Shaping a helical minibinder against an AAA-type ATPase domain

A surface that mixes nonpolar side chains with lysines and arginines poses a chemical problem: a binder must bury hydrocarbon while leaving charged groups paired or in water. Such a site lies on the helices of this target, an ATPase AAA-type core domain-containing protein from Magnoliopsida. Every structure and change in binding described here is computed, not measured.

The target sequence is MIESFFDGNQVEILETHVDPITLLSGPPCCGKTSLLFQFAYNCASQSNANVVFMCNRSRLQSKRPYLSQSIDPSSHVFKLIQMKYVEDDEEIKKYFAAFHQHDKIPTAVVVDDFGDLFDDRTCQERYTNPRGRDLAMVRTLALCYNAITHANKKSPCKLLLSDTHLGNSTRLLYIYKRWISSIFTVKGDGPGSFLLRNKNYSRSCGLGKTRIAKYSIALKDLVFEGITDDNEQ

The starting binder is NDLIEYLESFISLFKRLLEFFEELIEYYFNDDDDDFFGDDDDDDDDDDSREELMEEFVEDFVEFVIEVAEEYAR

A model of the two together, with the target as the first chain:
Amino acid sequence: MIESFFDGNQVEILETHVDPITLLSGPPCCGKTSLLFQFAYNCASQSNANVVFMCNRSRLQSKRPYLSQSIDPSSHVFKLIQMKYVEDDEEIKKYFAAFHQHDKIPTAVVVDDFGDLFDDRTCQERYTNPRGRDLAMVRTLALCYNAITHANKKSPCKLLLSDTHLGNSTRLLYIYKRWISSIFTVKGDGPGSFLLRNKNYSRSCGLGKTRIAKYSIALKDLVFEGITDDNEQ
Amino acid sequence: NDLIEYLESFISLFKRLLEFFEELIEYYFNDDDDDFFGDDDDDDDDDDSREELMEEFVEDFVEFVIEVAEEYAR
Repeated sequence: MIESFFDGNQVEILETHVDPITLLSGPPCCGKTSLLFQFAYNCASQSNANVVFMCNRSRLQSKRPYLSQSIDPSSHVFKLIQMKYVEDDEEIKKYFAAFHQHDKIPTAVVVDDFGDLFDDRTCQERYTNPRGRDLAMVRTLALCYNAITHANKKSPCKLLLSDTHLGNSTRLLYIYKRWISSIFTVKGDGPGSFLLRNKNYSRSCGLGKTRIAKYSIALKDLVFEGITDDNEQ
Repeated sequence: NDLIEYLESFISLFKRLLEFFEELIEYYFNDDDDDFFGDDDDDDDDDDSREELMEEFVEDFVEFVIEVAEEYAR
């Protein structure tokens, strides 16, 4: 799973069992959108099937995501990545409520800045208390979980969500962990350098070890630097 | 058949949501580690607040079911 965020030519896939729903959580400006694009590219390339990439148009234009240097920008794989621009949580809800009506089930759905979809609108329209965002997020995650679980009965379908945190840990973890068992977190490791760690609440490899990927954002490229074992716990 | 199975999955979804709403309410009200009032009657205020929040969850749940059913039918 951690390998799915990087160029498949540079990283050997070692895991045989992968949770279908994943969260990527990290601080601002850590390359989350770039990791999501690489994930989408890898899913489309490996399956030769469509991937849906959901994002806010204005936020995407301001970020300029990067891919691995070895990936050909003219690759036909990019034709398999369908961009879907969304403004709020209601559009996510509509997409997944009607997921059964798609002619072809995508091999993956990626939602960039998922948590941001709940910050402005839901609290103002639905609730008189400060918990309105929490309720909207719970409903949406449950709907996503149901749609993806149902789709996987027929063909492999993955969901990857991203969210930004400002502290040292995933925001609203008590909500996310109820619906998502595979959670990746990013931590800074010097200027432009980052560590990606899996906090999987399902058993991953049985050795009690977690894996850490190091990457950087340099000169408009996503640069994979290696994977190590984390033996500290 | 696939449509019927997807419809049946919504029943399971709604059951899971109701279960989690109960967990979430417990999360909001069990994070109290001191007796702030210092008197014997502070538990009654917590019960009223729990009931009000549960009523809001139920109203939201009904609206959610209606919205999902509308999208499903499109």

The 74-residue binder meets the site with two helices joined by a loop. All mutations are in the binder, and residues numbered 90 or above belong to the target. The starting design is the first lead.

The first variant is Phe20→Lys/Tyr28→Leu. In helix 1, Phe20 nestles among target Val138, Ile175, Arg178 and Trp179, while Tyr28 touches Arg131 and hydrogen-bonds to Asp134. The variant is predicted to bind less avidly than the lead. No reliable binding geometry emerges, so the cost of placing a charge among nonpolar residues is only a plausible explanation.

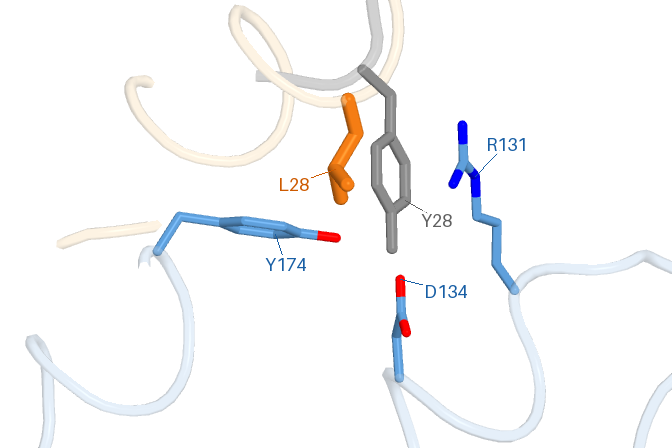
Tyr28→Leu is overlaid on the earlier pose, with the old side chain gray, the new orange, and target Arg131, Asp134 and Tyr174 blue. Dashes in these pictures mark polar contacts in a single prediction; the text counts only contacts that most of the models share.

Leu53→Phe/Ala69→Val alters helix 2, where Leu53 grazes target Asn129 and Ala69 has no lasting contact. Versus the current lead, it is predicted to bind better, and both mutations are kept. Phe53 reaches Leu135 while Val69 remains uninvolved, suggesting that the larger ring buries more nonpolar surface, although neither mutation is tested alone.

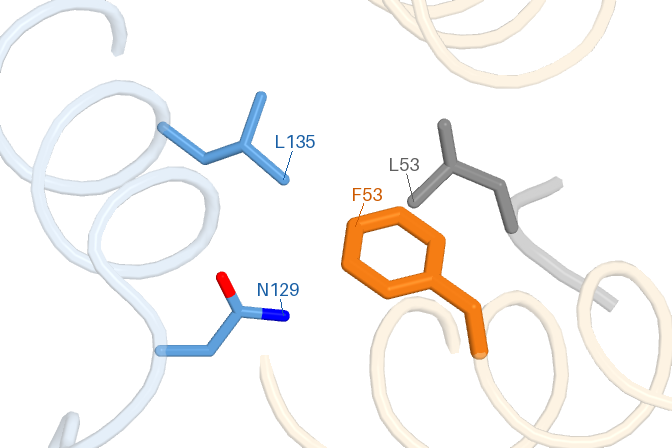
Leu53→Phe is shown with target Asn129 and Leu135.

Ser9→His/Glu67→Gln changes two polar contacts. Ser9 in helix 1 hydrogen-bonds to target Asn146, and Glu67 in helix 2 forms a salt bridge with Lys93 near the like-charged Glu90. The variant loses to the lead on predicted affinity. His9 meets His150 and Lys153 instead, Gln67 only hydrogen-bonds to Lys93, and binder Asp2 loses its salt bridge with Lys154. The lost pairings may outweigh any relief from repulsion.

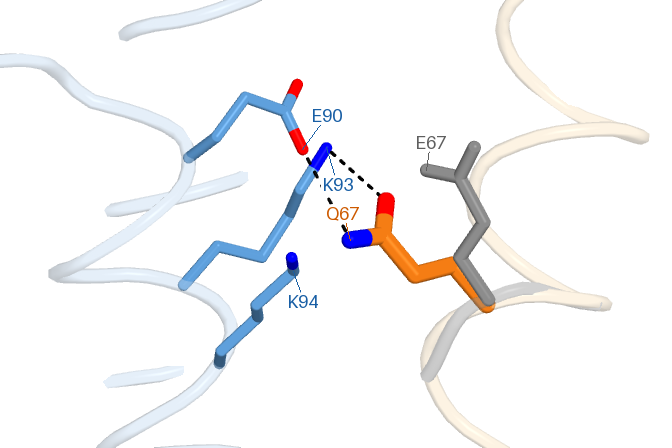
Glu67→Gln is shown with target Glu90, Lys93 and Lys94.

Phe36→Leu/Tyr72→Ala changes an uninvolved loop residue and a helix 2 tyrosine that rests on target His100, with backbone hydrogen bonds to His100 and Gln101. This variant is expected to bind more avidly and becomes the current lead. Ala72 retains the bond to Gln101, and Leu36 finds no partner. The ring appears dispensable, but the contacts do not explain the gain.

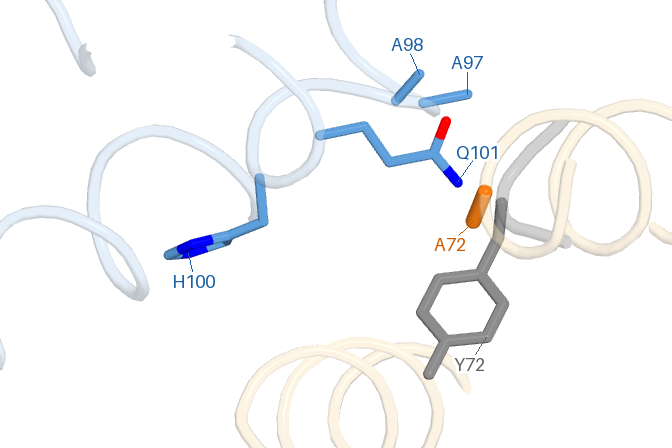
Tyr72→Ala is shown with target Ala97, His100 and Gln101.

In Phe64→Glu/Glu67→Asp, both original helix 2 residues engage target Lys93: Phe64 lies against it and Arg139, and Glu67 pairs with its charge. Versus the lead, modelled binding is far worse. Glu64 forms salt bridges with both basic residues, but the shorter Asp67 disengages and binder Leu13 leaves Leu143. Exposed ion pairs may poorly replace a ring covering the hydrocarbon stems of lysine and arginine.

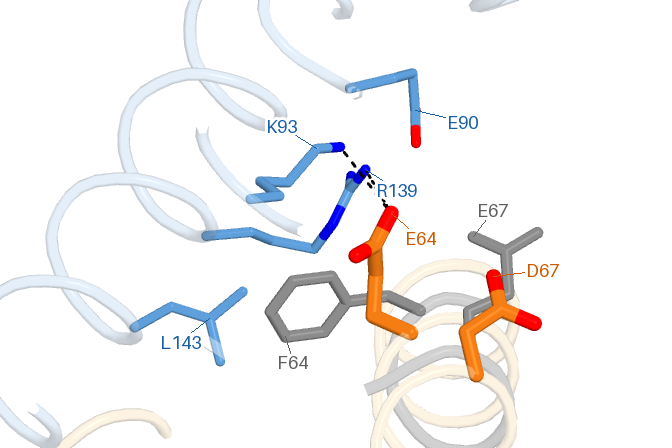
Phe64→Glu/Glu67→Asp is shown with target Glu90, Lys93, Arg139 and Leu143.

Arg16→Asn/Phe64→Glu/Glu67→Asp repeats that pair and also replaces a helix 1 arginine that brushes target Tyr145 and Arg178. Against the lead, it loses heavily on computed affinity. Its placement is too uncertain to assign contacts, but Asn16 evidently does not rescue the pair.

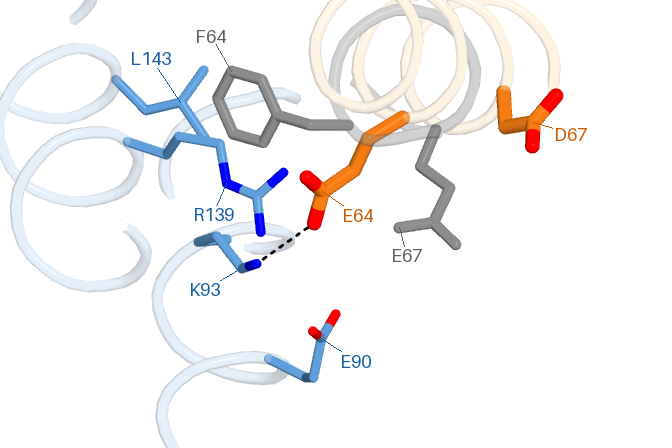
The Phe64→Glu/Glu67→Asp portion appears with target Glu90, Lys93, Arg139 and Leu143.

Next comes Tyr6→Thr/Phe29→Val/Arg74→Ile. Tyr6 in helix 1 contacts target His100, Ala147 and His150 and hydrogen-bonds to the Phe96 backbone. Loop residue Phe29 has no stable partner, and terminal Arg74 skims Gln101. The variant is predicted to bind less avidly than the lead. Thr6 keeps only His100, and neither other replacement engages the target, so the missing tyrosine is the likeliest cause.

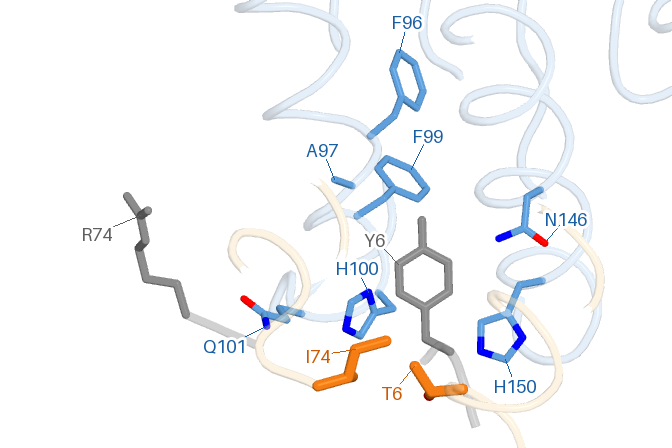
Tyr6→Thr/Arg74→Ile is shown with target Phe96, His100, Gln101 and His150.

Arg16→Asn/Asp33→Glu/Val68→Ile changes the loosely engaged arginine, a free loop residue and a helix 2 valine touching target Lys93 and Leu143. Versus the lead, it is computed to bind better, and all three mutations carry forward. Asn16 settles against Trp179, Ile68 additionally reaches Ala97, and Glu33 stays free. Fuller packing may compensate for binder Glu23 losing its salt bridge with Arg178.

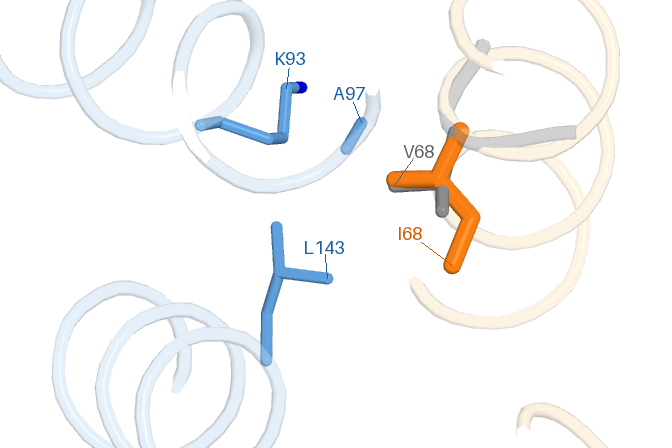
Val68→Ile is shown with target Lys93, Ala97 and Leu143.

Phe64→Glu/Ala73→Leu replaces the ring lying on target Lys93 and Arg139 and an uninvolved alanine ending helix 2. Against the new lead, it loses badly on predicted affinity. Leu73 touches Gln101, and Glu64 gains salt bridges but sits near Glu90. The binder shifts, and its Leu13 and Leu17 lose contacts, suggesting that the acid disturbs neighboring packing.

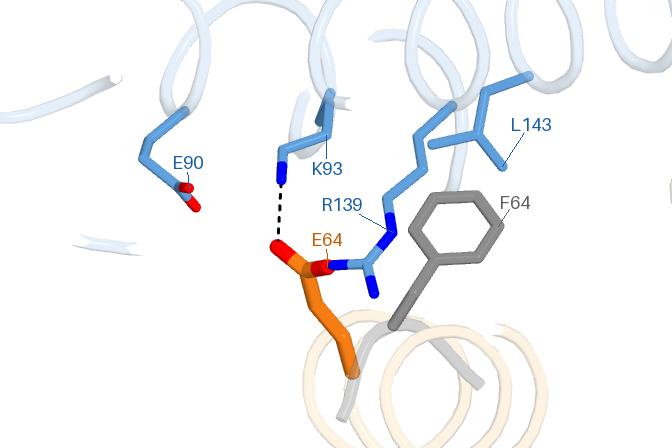
Phe64→Glu is shown with target Glu90, Lys93, Arg139 and Leu143.

Asp34→Lys/Asp35→Phe/Phe64→Glu combines the same ring replacement with changes to two loop residues that lack target partners. It is expected to bind far less avidly than the lead. Phe35 reaches Pro130 and Lys34 stays free, while Glu64 again pairs with Lys93 and Arg139 near Glu90. Glu64 is common to four large predicted losses, which implicates it without isolating it.

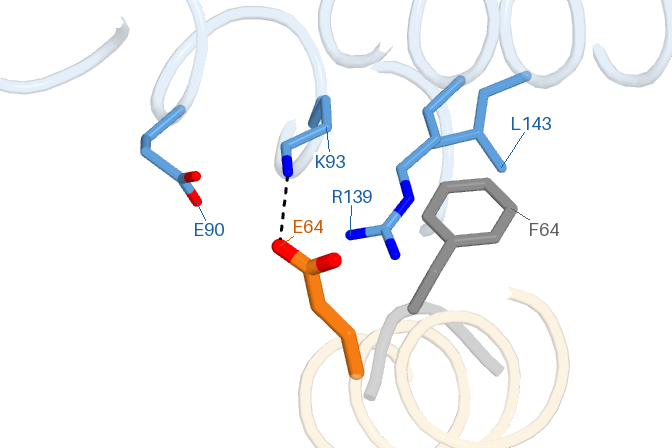
The Phe64→Glu portion appears with target Glu90, Lys93, Arg139 and Leu143.

Leu17→Ile/Phe20→Ile/Glu71→Lys spans both helices. Leu17 touches target Val138 and Arg139, Phe20 fills the patch around Ile175, and Glu71 lies against Lys94 and Ala97. Versus the lead, predicted binding is far worse. Ile17 trades Val138 for Ala142, Ile20 misses Ile175, and Lys71 remains beside the positive Lys94. Poorer packing and charge repulsion could both contribute.

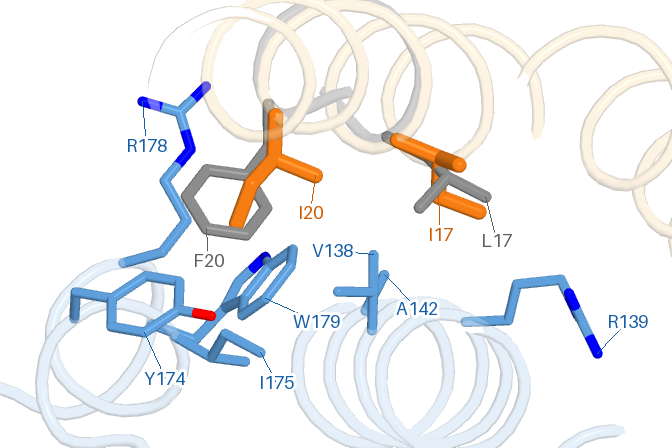
Leu17→Ile/Phe20→Ile is shown with target Val138, Arg139, Ala142, Ile175 and Trp179.

Lys15→Glu/Glu55→Thr changes one residue in each helix, neither in regular contact with the target. It ties with the lead on modelled affinity and is not adopted. The replacements also stay clear, which probably explains the tolerance.

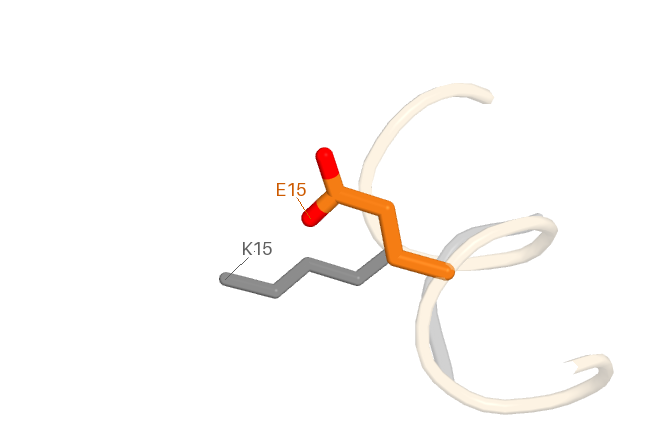
Lys15→Glu is shown with no target residue close enough to draw.

Phe37→Pro/Asp46→Tyr alters noncontacting positions in the loop and helix 2. The variant is expected to bind about as well as the lead, which stands. Neither new residue meets the target, and although binder Glu56 and Asp60 pick up Tyr127, no net benefit is apparent.

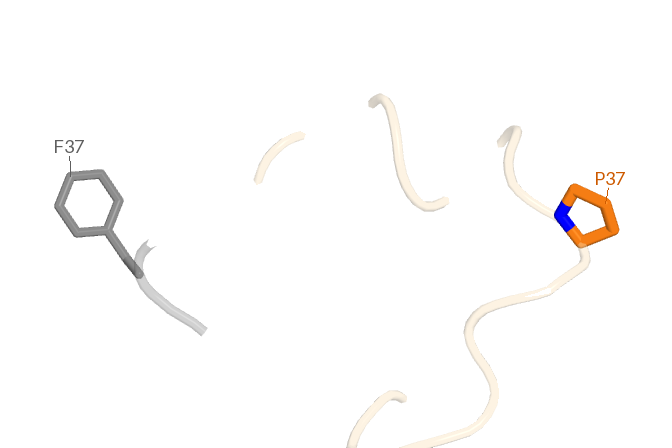
Phe37→Pro is shown with the old binder overlaid on the new pose and no target residue nearby.

Phe10→Leu/Asp34→Lys changes a helix 1 ring that lightly brushes target Ala97, Leu143 and Asn146, together with a free loop residue. Versus the lead, computed binding is worse. Leu10 remains marginal and Lys34 free, while binder Leu3, Leu13 and Asn16 lose contacts. Phe10 may therefore help position its neighbors.

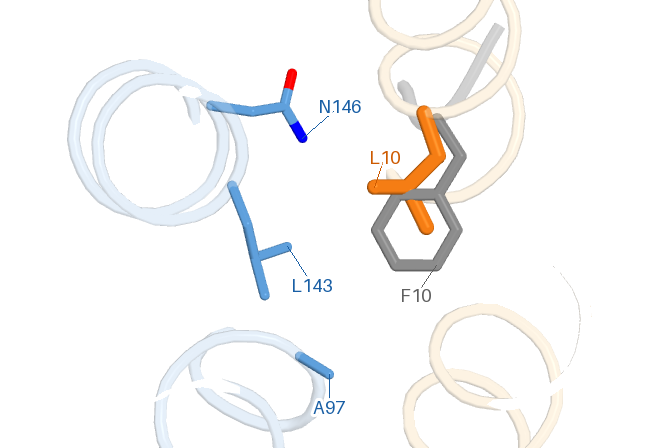
Phe10→Leu is shown with target Ala97, Leu143 and Asn146.

Leu13→Ile/Phe20→Leu reshapes helix 1, where Leu13 touches target Ala142, Leu143 and Asn146, and Phe20 spans Val138, Ile175, Arg178 and Trp179. Against the lead, it loses heavily on predicted affinity. Ile13 leaves Leu143 for Tyr145 and Trp179, while Leu20 reaches neither Ile175 nor Trp179. Both replacements are nonpolar, so size and shape seem to matter.

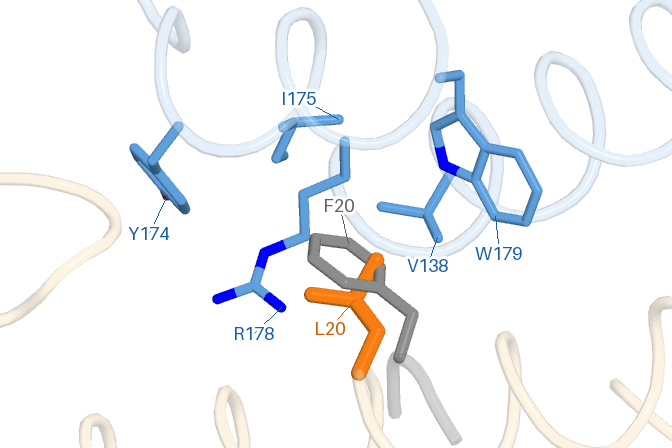
Phe20→Leu is shown with target Val138, Ile175, Arg178 and Trp179.

Asn16→Arg/Phe29→Lys introduces positive charges where Asn16 touches target Trp179 and Phe29, in the current lead, rests on Arg131. The variant is predicted to bind less avidly than that lead. Arg16 keeps the tryptophan contact, but Lys29 disengages, perhaps because a ring suited to lying against arginine has become a like charge.

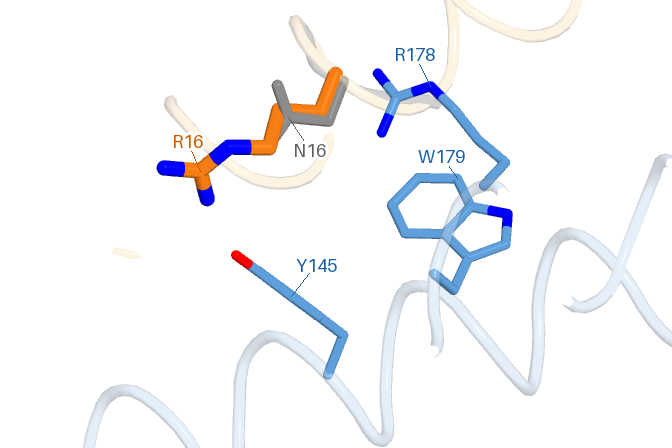
Asn16→Arg is shown with target Tyr145, Arg178 and Trp179.

The best design carries Arg16→Asn/Asp33→Glu/Phe36→Leu/Leu53→Phe/Val68→Ile/Ala69→Val/Tyr72→Ala. It is predicted to bind far better than the starting binder, with a confidently modelled interface.

Its sequence is NDLIEYLESFISLFKNLLEFFEELIEYYFNDDEDDLFGDDDDDDDDDDSREEFMEEFVEDFVEFVIEIVEEAAR

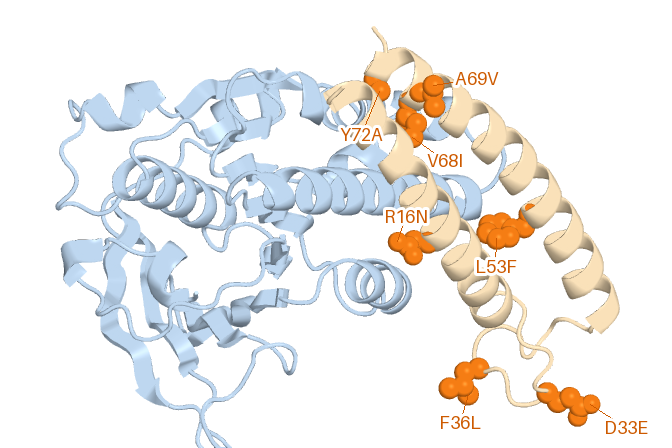
The final complex shows the target in pale blue, the binder in pale orange and the mutated side chains as orange spheres.

Because every variant combines mutations, preferences at single positions remain inferences. On binder helix 1, the predictions favor tyrosine at 6, reaching the target's Phe96 backbone, leucines at 13 and 17 against Leu143 and Val138, and phenylalanine at 20, spanning Ile175 and Trp179. Phe10 and Asn16 appear to support this face, as does Phe29 in the loop. On helix 2, they favor phenylalanine at 53 against Leu135, phenylalanine at 64 across Lys93 and Arg139, and isoleucine at 68 reaching Ala97, while alanine suffices at 72.

The predictions also favor keeping the polar links from binder Ser9, Tyr28 and Glu67 to target Asn146, Asp134 and Lys93, respectively. They argue against smaller side chains at 6 and 20, lysine at 29 or 71 beside the target's positive charges, and most consistently glutamate at 64, where the target's basic residues appear to prefer an aromatic ring to an opposite charge.